# Fitting a nanobody to the RelE toxin

The nanobody covers a surface made of an N-terminal strand and neighboring helices on its target, the addiction module toxin RelE from the Patescibacteria group.

Target sequence: MTYQIQVQKSAKKQLDKIPSIYRSKIGKAIDSLAFDPFQGKKLEGELRGNYSIRVWPYRIIYQIYKKELIVLIIEVGHRQGIY

Starting nanobody: QVQLVETGGGLVQAGGSLRLSCAASGNTSSISFMGWYRQAPGKQRELVAAILSDGNTKYADSVQGRFTISRDNAKNAVYLQMNSLTPEDTAVYFCNANVGFNFDRLTSPRYWGQGTQVTVSS

The predicted pose of the binder on its target:
Amino acid sequence: MTYQIQVQKSAKKQLDKIPSIYRSKIGKAIDSLAFDPFQGKKLEGELRGNYSIRVWPYRIIYQIYKKELIVLIIEVGHRQGIY
Amino acid sequence: QVQLVETGGGLVQAGGSLRLSCAASGNTSSISFMGWYRQAPGKQRELVAAILSDGNTKYADSVQGRFTISRDNAKNAVYLQMNSLTPEDTAVYFCNANVGFNFDRLTSPRYWGQGTQVTVSS
């Protein structure tokens, strides 16, 4: 299945803060989700229903809407997470 | 904007072949991949084949070995060669193009052609 990429507004704000040196890599990783969103790690616990992929030093959290063929980007944060 | 025009559909007997064509026009340089989907009556639209800008391909299990997707970079066109057709391949076939992710937008555009009917008689 090929999916349309959508970005939650809060994730857009996080994307805007990404240094230019990482943007190409992050953009390519997000594009790959349109082709294969199930490549990511399925999250459990409080994050159940979400998936993640790692693009060092960042982590991208997203949801898959199979019926609508949408991948919703929810969070793009630094992998080590301060706080 | 991207416009997609499909051709090549029609009626064919089981065991026969058809070649679908999809011509893309407009801002085609932003397309990250193109593909073919199909929708039979009463069924959900399903992926048939996709081709990425780097040339990698993907096929549905039901068509693997029978269908071949290819592209002509000079014409901005993709093709679907369909061999060994069965009545179960009867559907409307849609060309699709996805625009690559862009940091400046919340949604990456997805385009569809109007569809072309393929009917395989027994």

Numbering runs sequentially along each chain, without an antibody scheme. Every structure here is a computer model, and every effect on binding is calculated from those models rather than measured.

## 1. K58W

CDR2's K58 rests against target F35, so what does K58W do? Predicted binding is essentially unchanged, and the starting design remains the running best. Tryptophan also meets F35, but binder L52 loses that contact, suggesting an even trade.

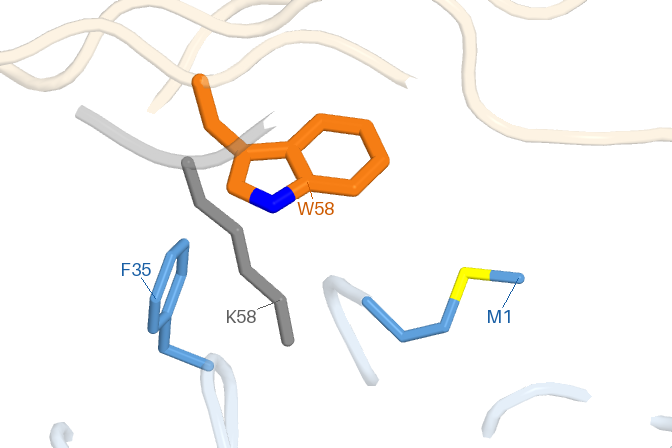
K58W beside target M1 and F35, with the old side chain gray, the new one orange and target residues blue. Only one of the repeated predictions is pictured each time, with dashes for its possible hydrogen bonds; the text follows the consensus of the predictions, so the two can differ.

## 2. L52Y/D104F

Binder L52 leans on target F35, while D104 in CDR3 grazes target K12. How does L52Y/D104F fare? It is computed to be unfavorable. The mutant cannot be placed reliably; either added ring might crowd its surroundings.

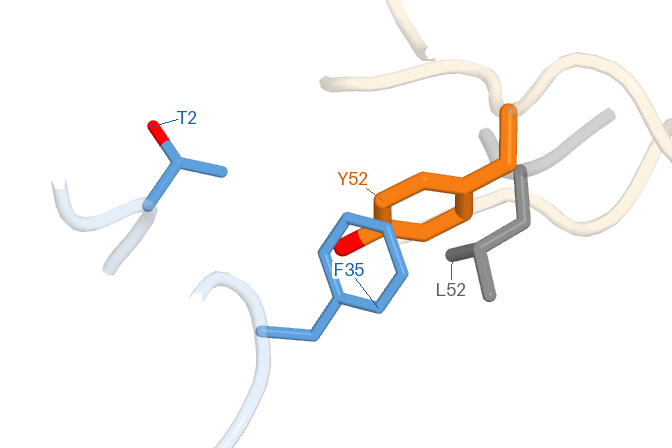
L52Y with target T2 and F35.

## 3. F103Q/P109S

In CDR3, F103 lies against target L15, R23 and I26, its backbone hydrogen-bonding to K12, and P109 brushes target Q4. What follows from F103Q/P109S? Predicted binding is greatly reduced, and no dependable pose emerges. Losing a ring from a greasy patch is a plausible cause, though removing proline may also matter.

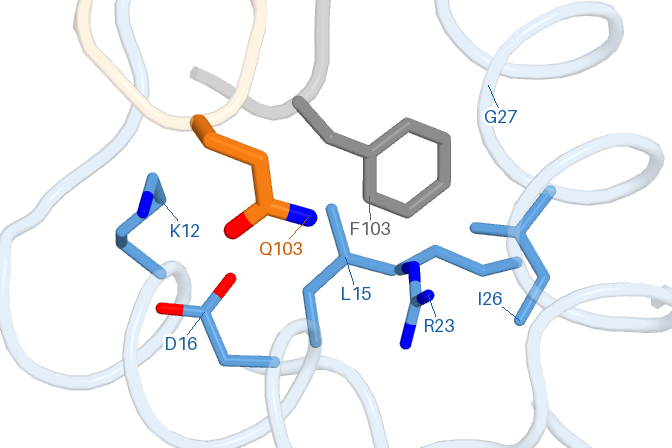
F103Q among target K12, L15, D16, R23, I26 and G27.

## 4. S32R/R110S

Binder S32 in CDR1 just reaches target D31; binder R110 contacts target Q4 and hydrogen-bonds to the L69 backbone. What about S32R/R110S? Predicted binding stays about level, and neither edit is kept. R32 forms a salt bridge with D31 while S110 hardly reaches Q4, so gain and loss may cancel.

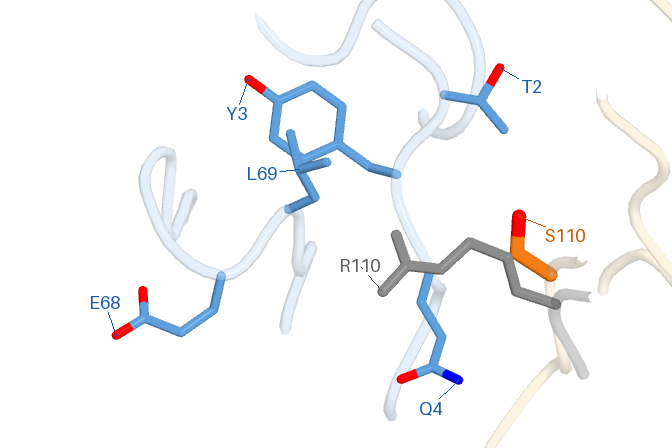
R110S near target T2, Y3, Q4, E68 and L69.

## 5. F101T/L106F

CDR3's F101 sits on target L15, G27 and I30, and its L106 on target V7, K9 and K12. Both also make backbone hydrogen bonds. Where does F101T/L106F lead? This mutant is computed to be strongly unfavorable, with no trustworthy placement. Threonine may cover too little nonpolar surface, or phenylalanine may crowd the target strand.

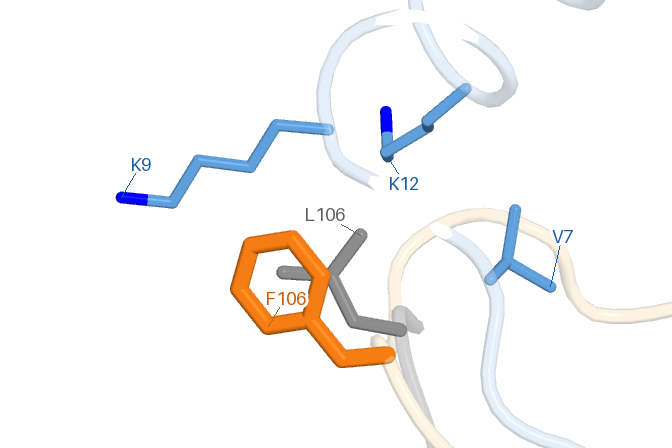
L106F beside target V7, K9 and K12.

## 6. N98W/L106N

N98 in CDR3 hydrogen-bonds to the backbone of target Y3, and binder L106 pairs backbones with target V7. What does N98W/L106N bring? Predicted binding is sharply reduced, and the pose is uncertain. A lost hydrogen bond, added bulk or lost leucine packing could each contribute.

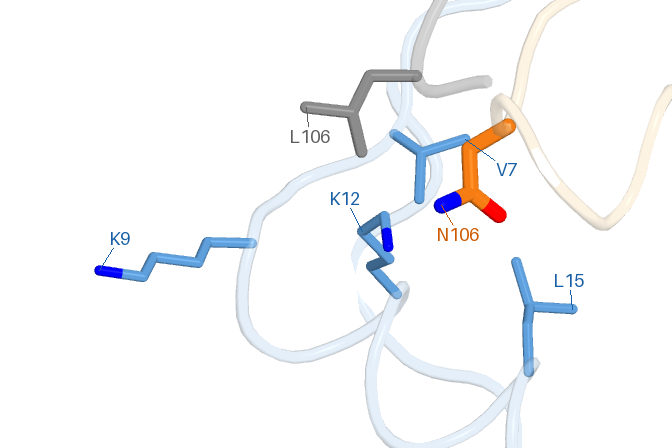
L106N with target V7, K9, K12 and L15.

## 7. F101L

What happens when F101L alone changes the binder side chain lying on target L15, G27 and I30? The edit is computed to be highly unfavorable, leaving no convincing pose. Leucine is hydrophobic too, so this site probably depends on the ring's size and flat shape.

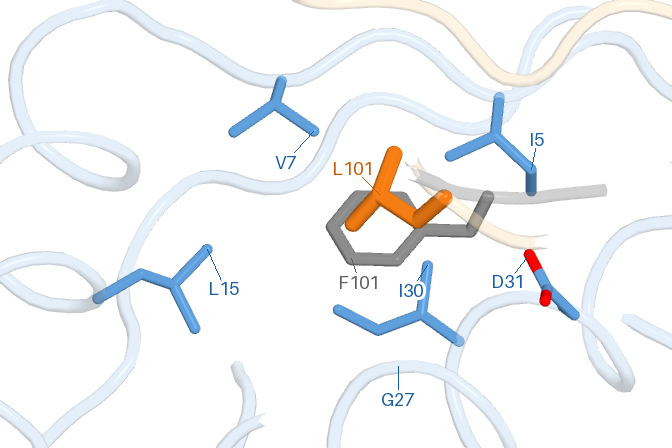
F101L among target I5, V7, L15, G27, I30 and D31.

## 8. F103D

Binder F103 touches the target's positively charged R23 as well as L15 and I26. How is F103D received? Predicted binding is greatly reduced, and the mutant finds no reliable position. Any attraction to arginine apparently cannot repay the cost of putting a charge against nonpolar side chains.

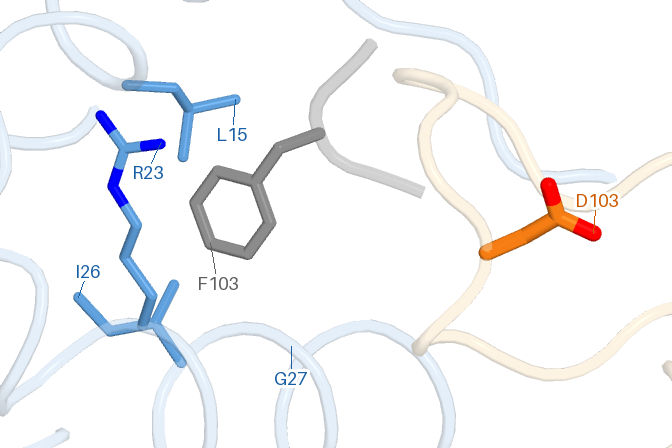
F103D laid onto the earlier design's pose, with target L15, R23, I26 and G27.

## 9. S30N

CDR1's S30 has no consistent contact with the target. Does S30N matter? Predicted binding is about the same, so the starting design is still the running best. Asparagine finds no lasting partner either, which likely explains the indifference.

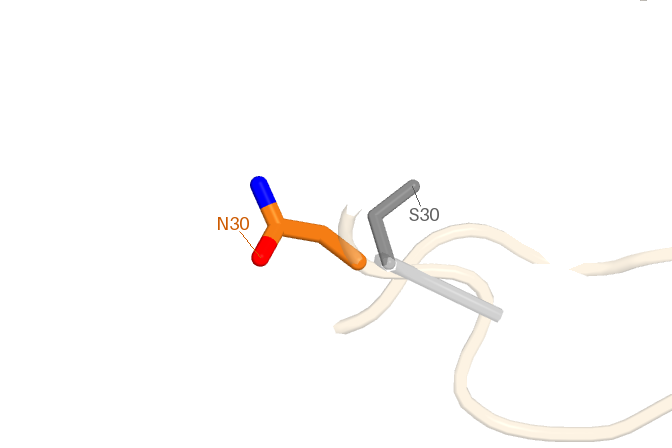
S30N, with no target residue close enough to draw.

## 10. F33Y

F33 in CDR1 touches target T2 and A34. What comes of adding a hydroxyl through F33Y? Predicted binding is improved, and this mutant becomes the running best. Tyrosine retains only the T2 contact, while binder F103 gains target G27 and binder R110 hydrogen-bonds to the backbone of target E68. The benefit may therefore be indirect.

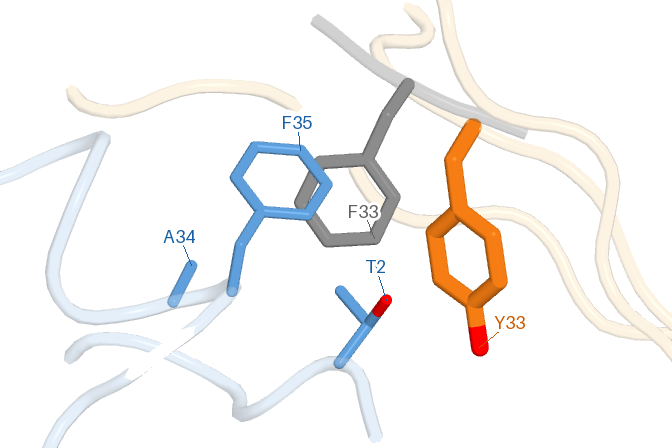
F33Y with target T2, A34 and F35.

## 11. Y33I/S108T

Binder Y33 now rests on target T2, and CDR3's S108 hydrogen-bonds through its backbone to target Q4 and I5. How does Y33I/S108T compare? It is computed to be strongly favorable, and both edits carry forward.

I33 settles against target A34 and F35, while T108 both packs against target I5 and hydrogen-bonds to its backbone. Binder S32, N56 and F101 gain contacts with target D31, F35 and I5 respectively, although binder F103 and L106 lose backbone hydrogen bonds. The branched side chains may seat the nanobody more snugly, but their contributions cannot be separated.

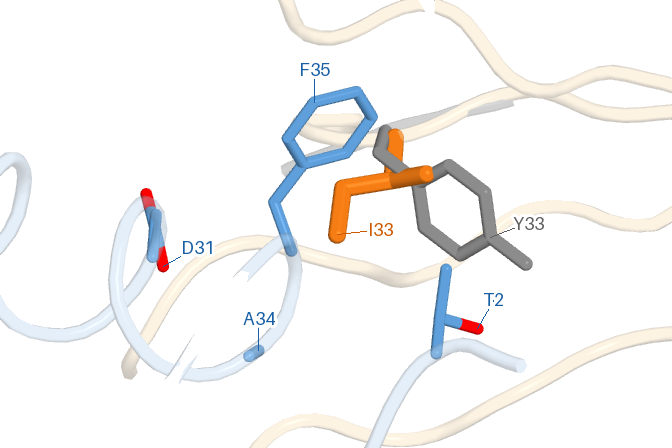
Y33I, the old binder laid onto the new pose, with target T2, D31, A34 and F35.

## 12. F103Y/R110F

In the running best, F103 covers target L15, R23 and I26, and R110 hydrogen-bonds to the backbone of target T2. What does F103Y/R110F do? Predicted binding is reduced. Y103 hydrogen-bonds to the R23 backbone but leaves I26, while F110 trades its hydrogen bond for contact with target Q4. A hydroxyl may suit the greasy patch poorly, though either edit could be responsible.

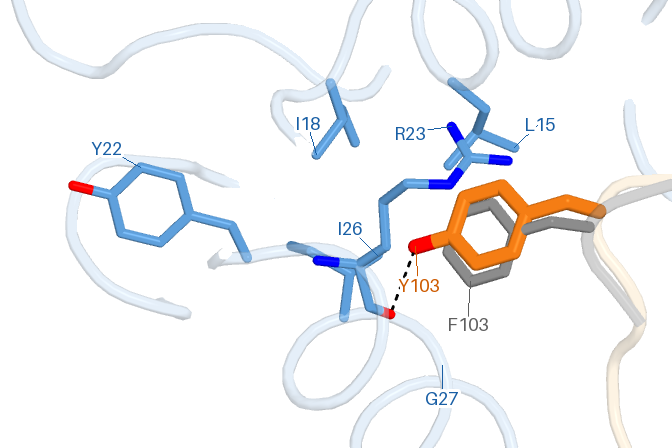
F103Y among target L15, I18, Y22, R23, I26 and G27.

## 13. K58I/R110Q

Binder K58 now touches target F35 and hydrogen-bonds to its backbone, as binder R110 does to that of target T2. And K58I/R110Q? The pair is computed to be very unfavorable, without a credible pose. Each position tolerates a different edit in an earlier mutant, so the cost may lie in these particular replacements or in losing both long, charged side chains together.

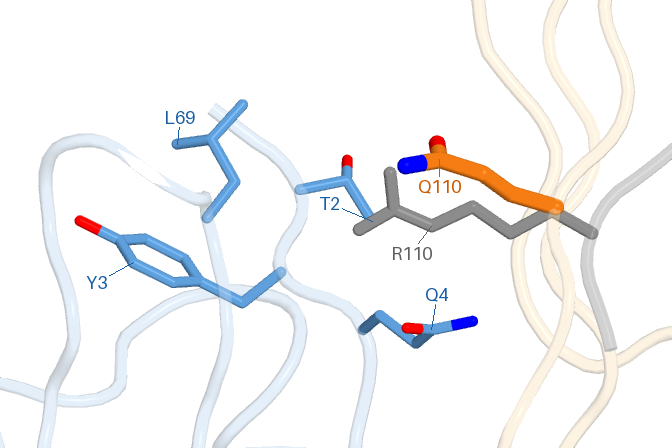
R110Q near target T2, Y3, Q4 and L69.

## 14. I51L/L52F

In CDR2, I51 skims target F35, and L52 lies against target S32 and F35. What results from I51L/L52F? Predicted binding is much reduced. F52 keeps F35 but not S32, L51 has no stable contact, and binder S32, I33 and N56 lose target D31, A34 and F35 respectively. As with tyrosine earlier, a ring at 52 may be too bulky, although neither is tested alone.

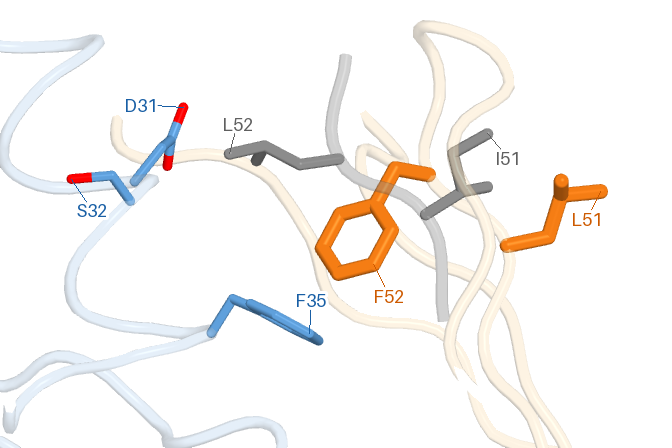
I51L/L52F beside target D31, S32 and F35.

## 15. G100R

CDR3's G100 lies at the fringe of the target's acidic D31. What does G100R change? Predicted binding is practically unaltered, and glycine stays. Arginine scarcely touches D31 and forms no salt bridge, so its charge probably goes unused; binder F101 also loses target G27.

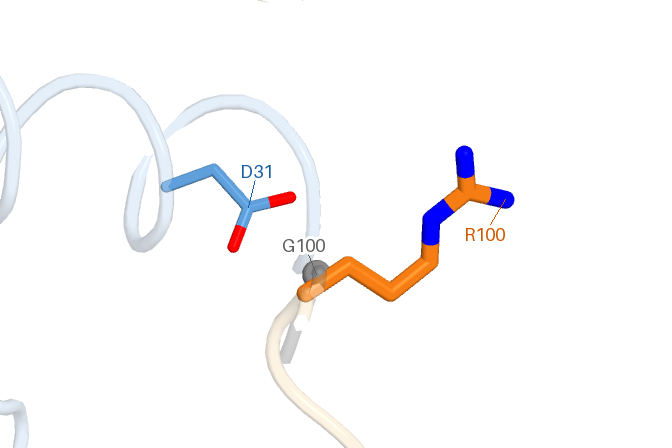
G100R near target D31.

## 16. F101L/P109S

Binder F101 now spans target I5, V7, L15, G27 and I30, while binder P109 grazes target Q4. How does F101L/P109S do in this setting? It is computed to be strongly unfavorable, and no clear pose appears. Given the earlier result for F101L alone, the missing ring is the likelier cause.

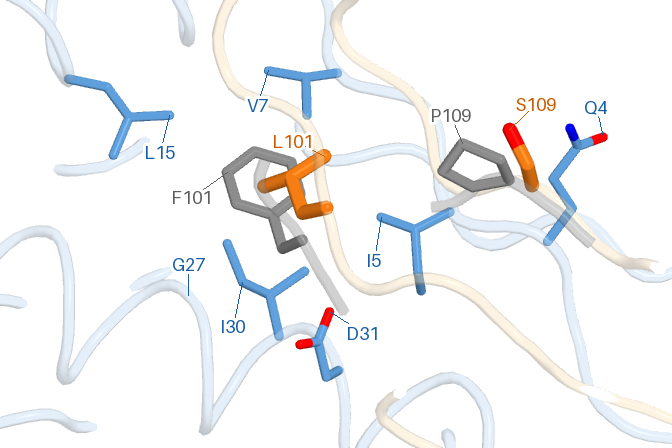
F101L/P109S with target Q4, I5, V7, L15, G27, I30 and D31.

## 17. N56R/G100S

N56 in CDR2 leans on target F35, and binder G100 brushes target D31. What is the effect of N56R/G100S? Predicted binding is improved, and both edits are kept. R56 holds F35 and adds a hydrogen bond to target S32, while S100 remains peripheral. Binder K58 gains a hydrogen bond to the backbone of target M1, and binder F103 and L106 recover their backbone bonds. Arginine's reach may help, but serine could also reshape CDR3.

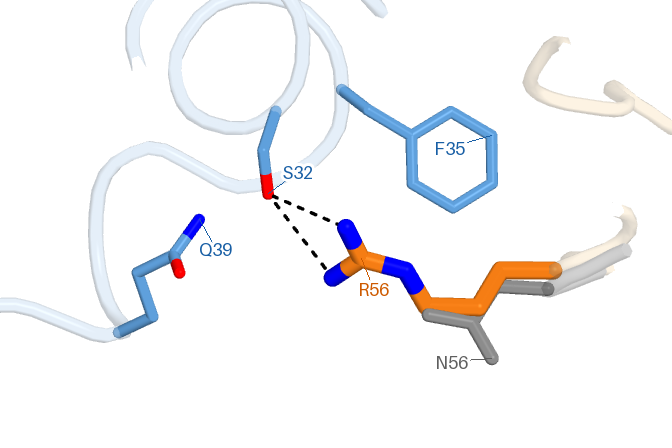
N56R with target S32, F35 and Q39.

## What this target wants from a binder

The overall best design carries F33I/N56R/G100S/S108T. Its modelled interface is confident, and its predicted binding is greatly improved over the start.

Final sequence: QVQLVETGGGLVQAGGSLRLSCAASGNTSSISIMGWYRQAPGKQRELVAAILSDGRTKYADSVQGRFTISRDNAKNAVYLQMNSLTPEDTAVYFCNANVSFNFDRLTTPRYWGQGTQVTVSS

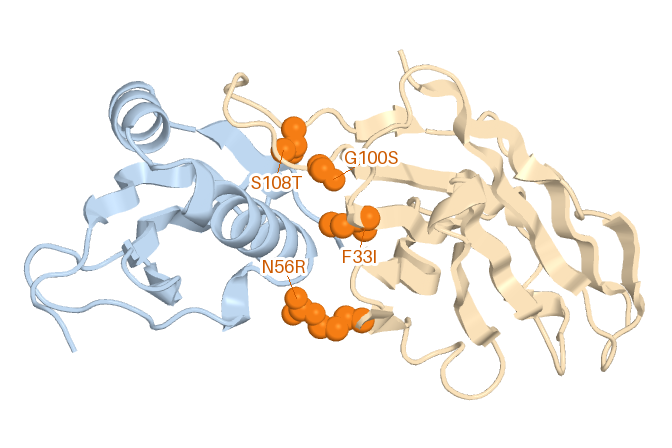
The whole final complex, target pale blue and binder pale orange, with side chains that differ from the start as orange spheres.

The predictions favor phenylalanine at binder positions 101 and 103, covering the nonpolar surface around target L15, I26 and I30. Along the target's first strand, they favor retaining L106 and hydrogen-bonding residues such as N98, T108 and framework Y37. Around target F35, the preferred combination is aliphatic I33 and L52 with long hydrogen-bond donors R56 and K58, though much of this evidence comes from paired edits.

They argue against smaller side chains at 101 and polar or charged ones at 103, and more tentatively against rings at 52, replacing L106, or removing K58 and R110 together. Mutants that place arginine near target D31 show no net predicted gain.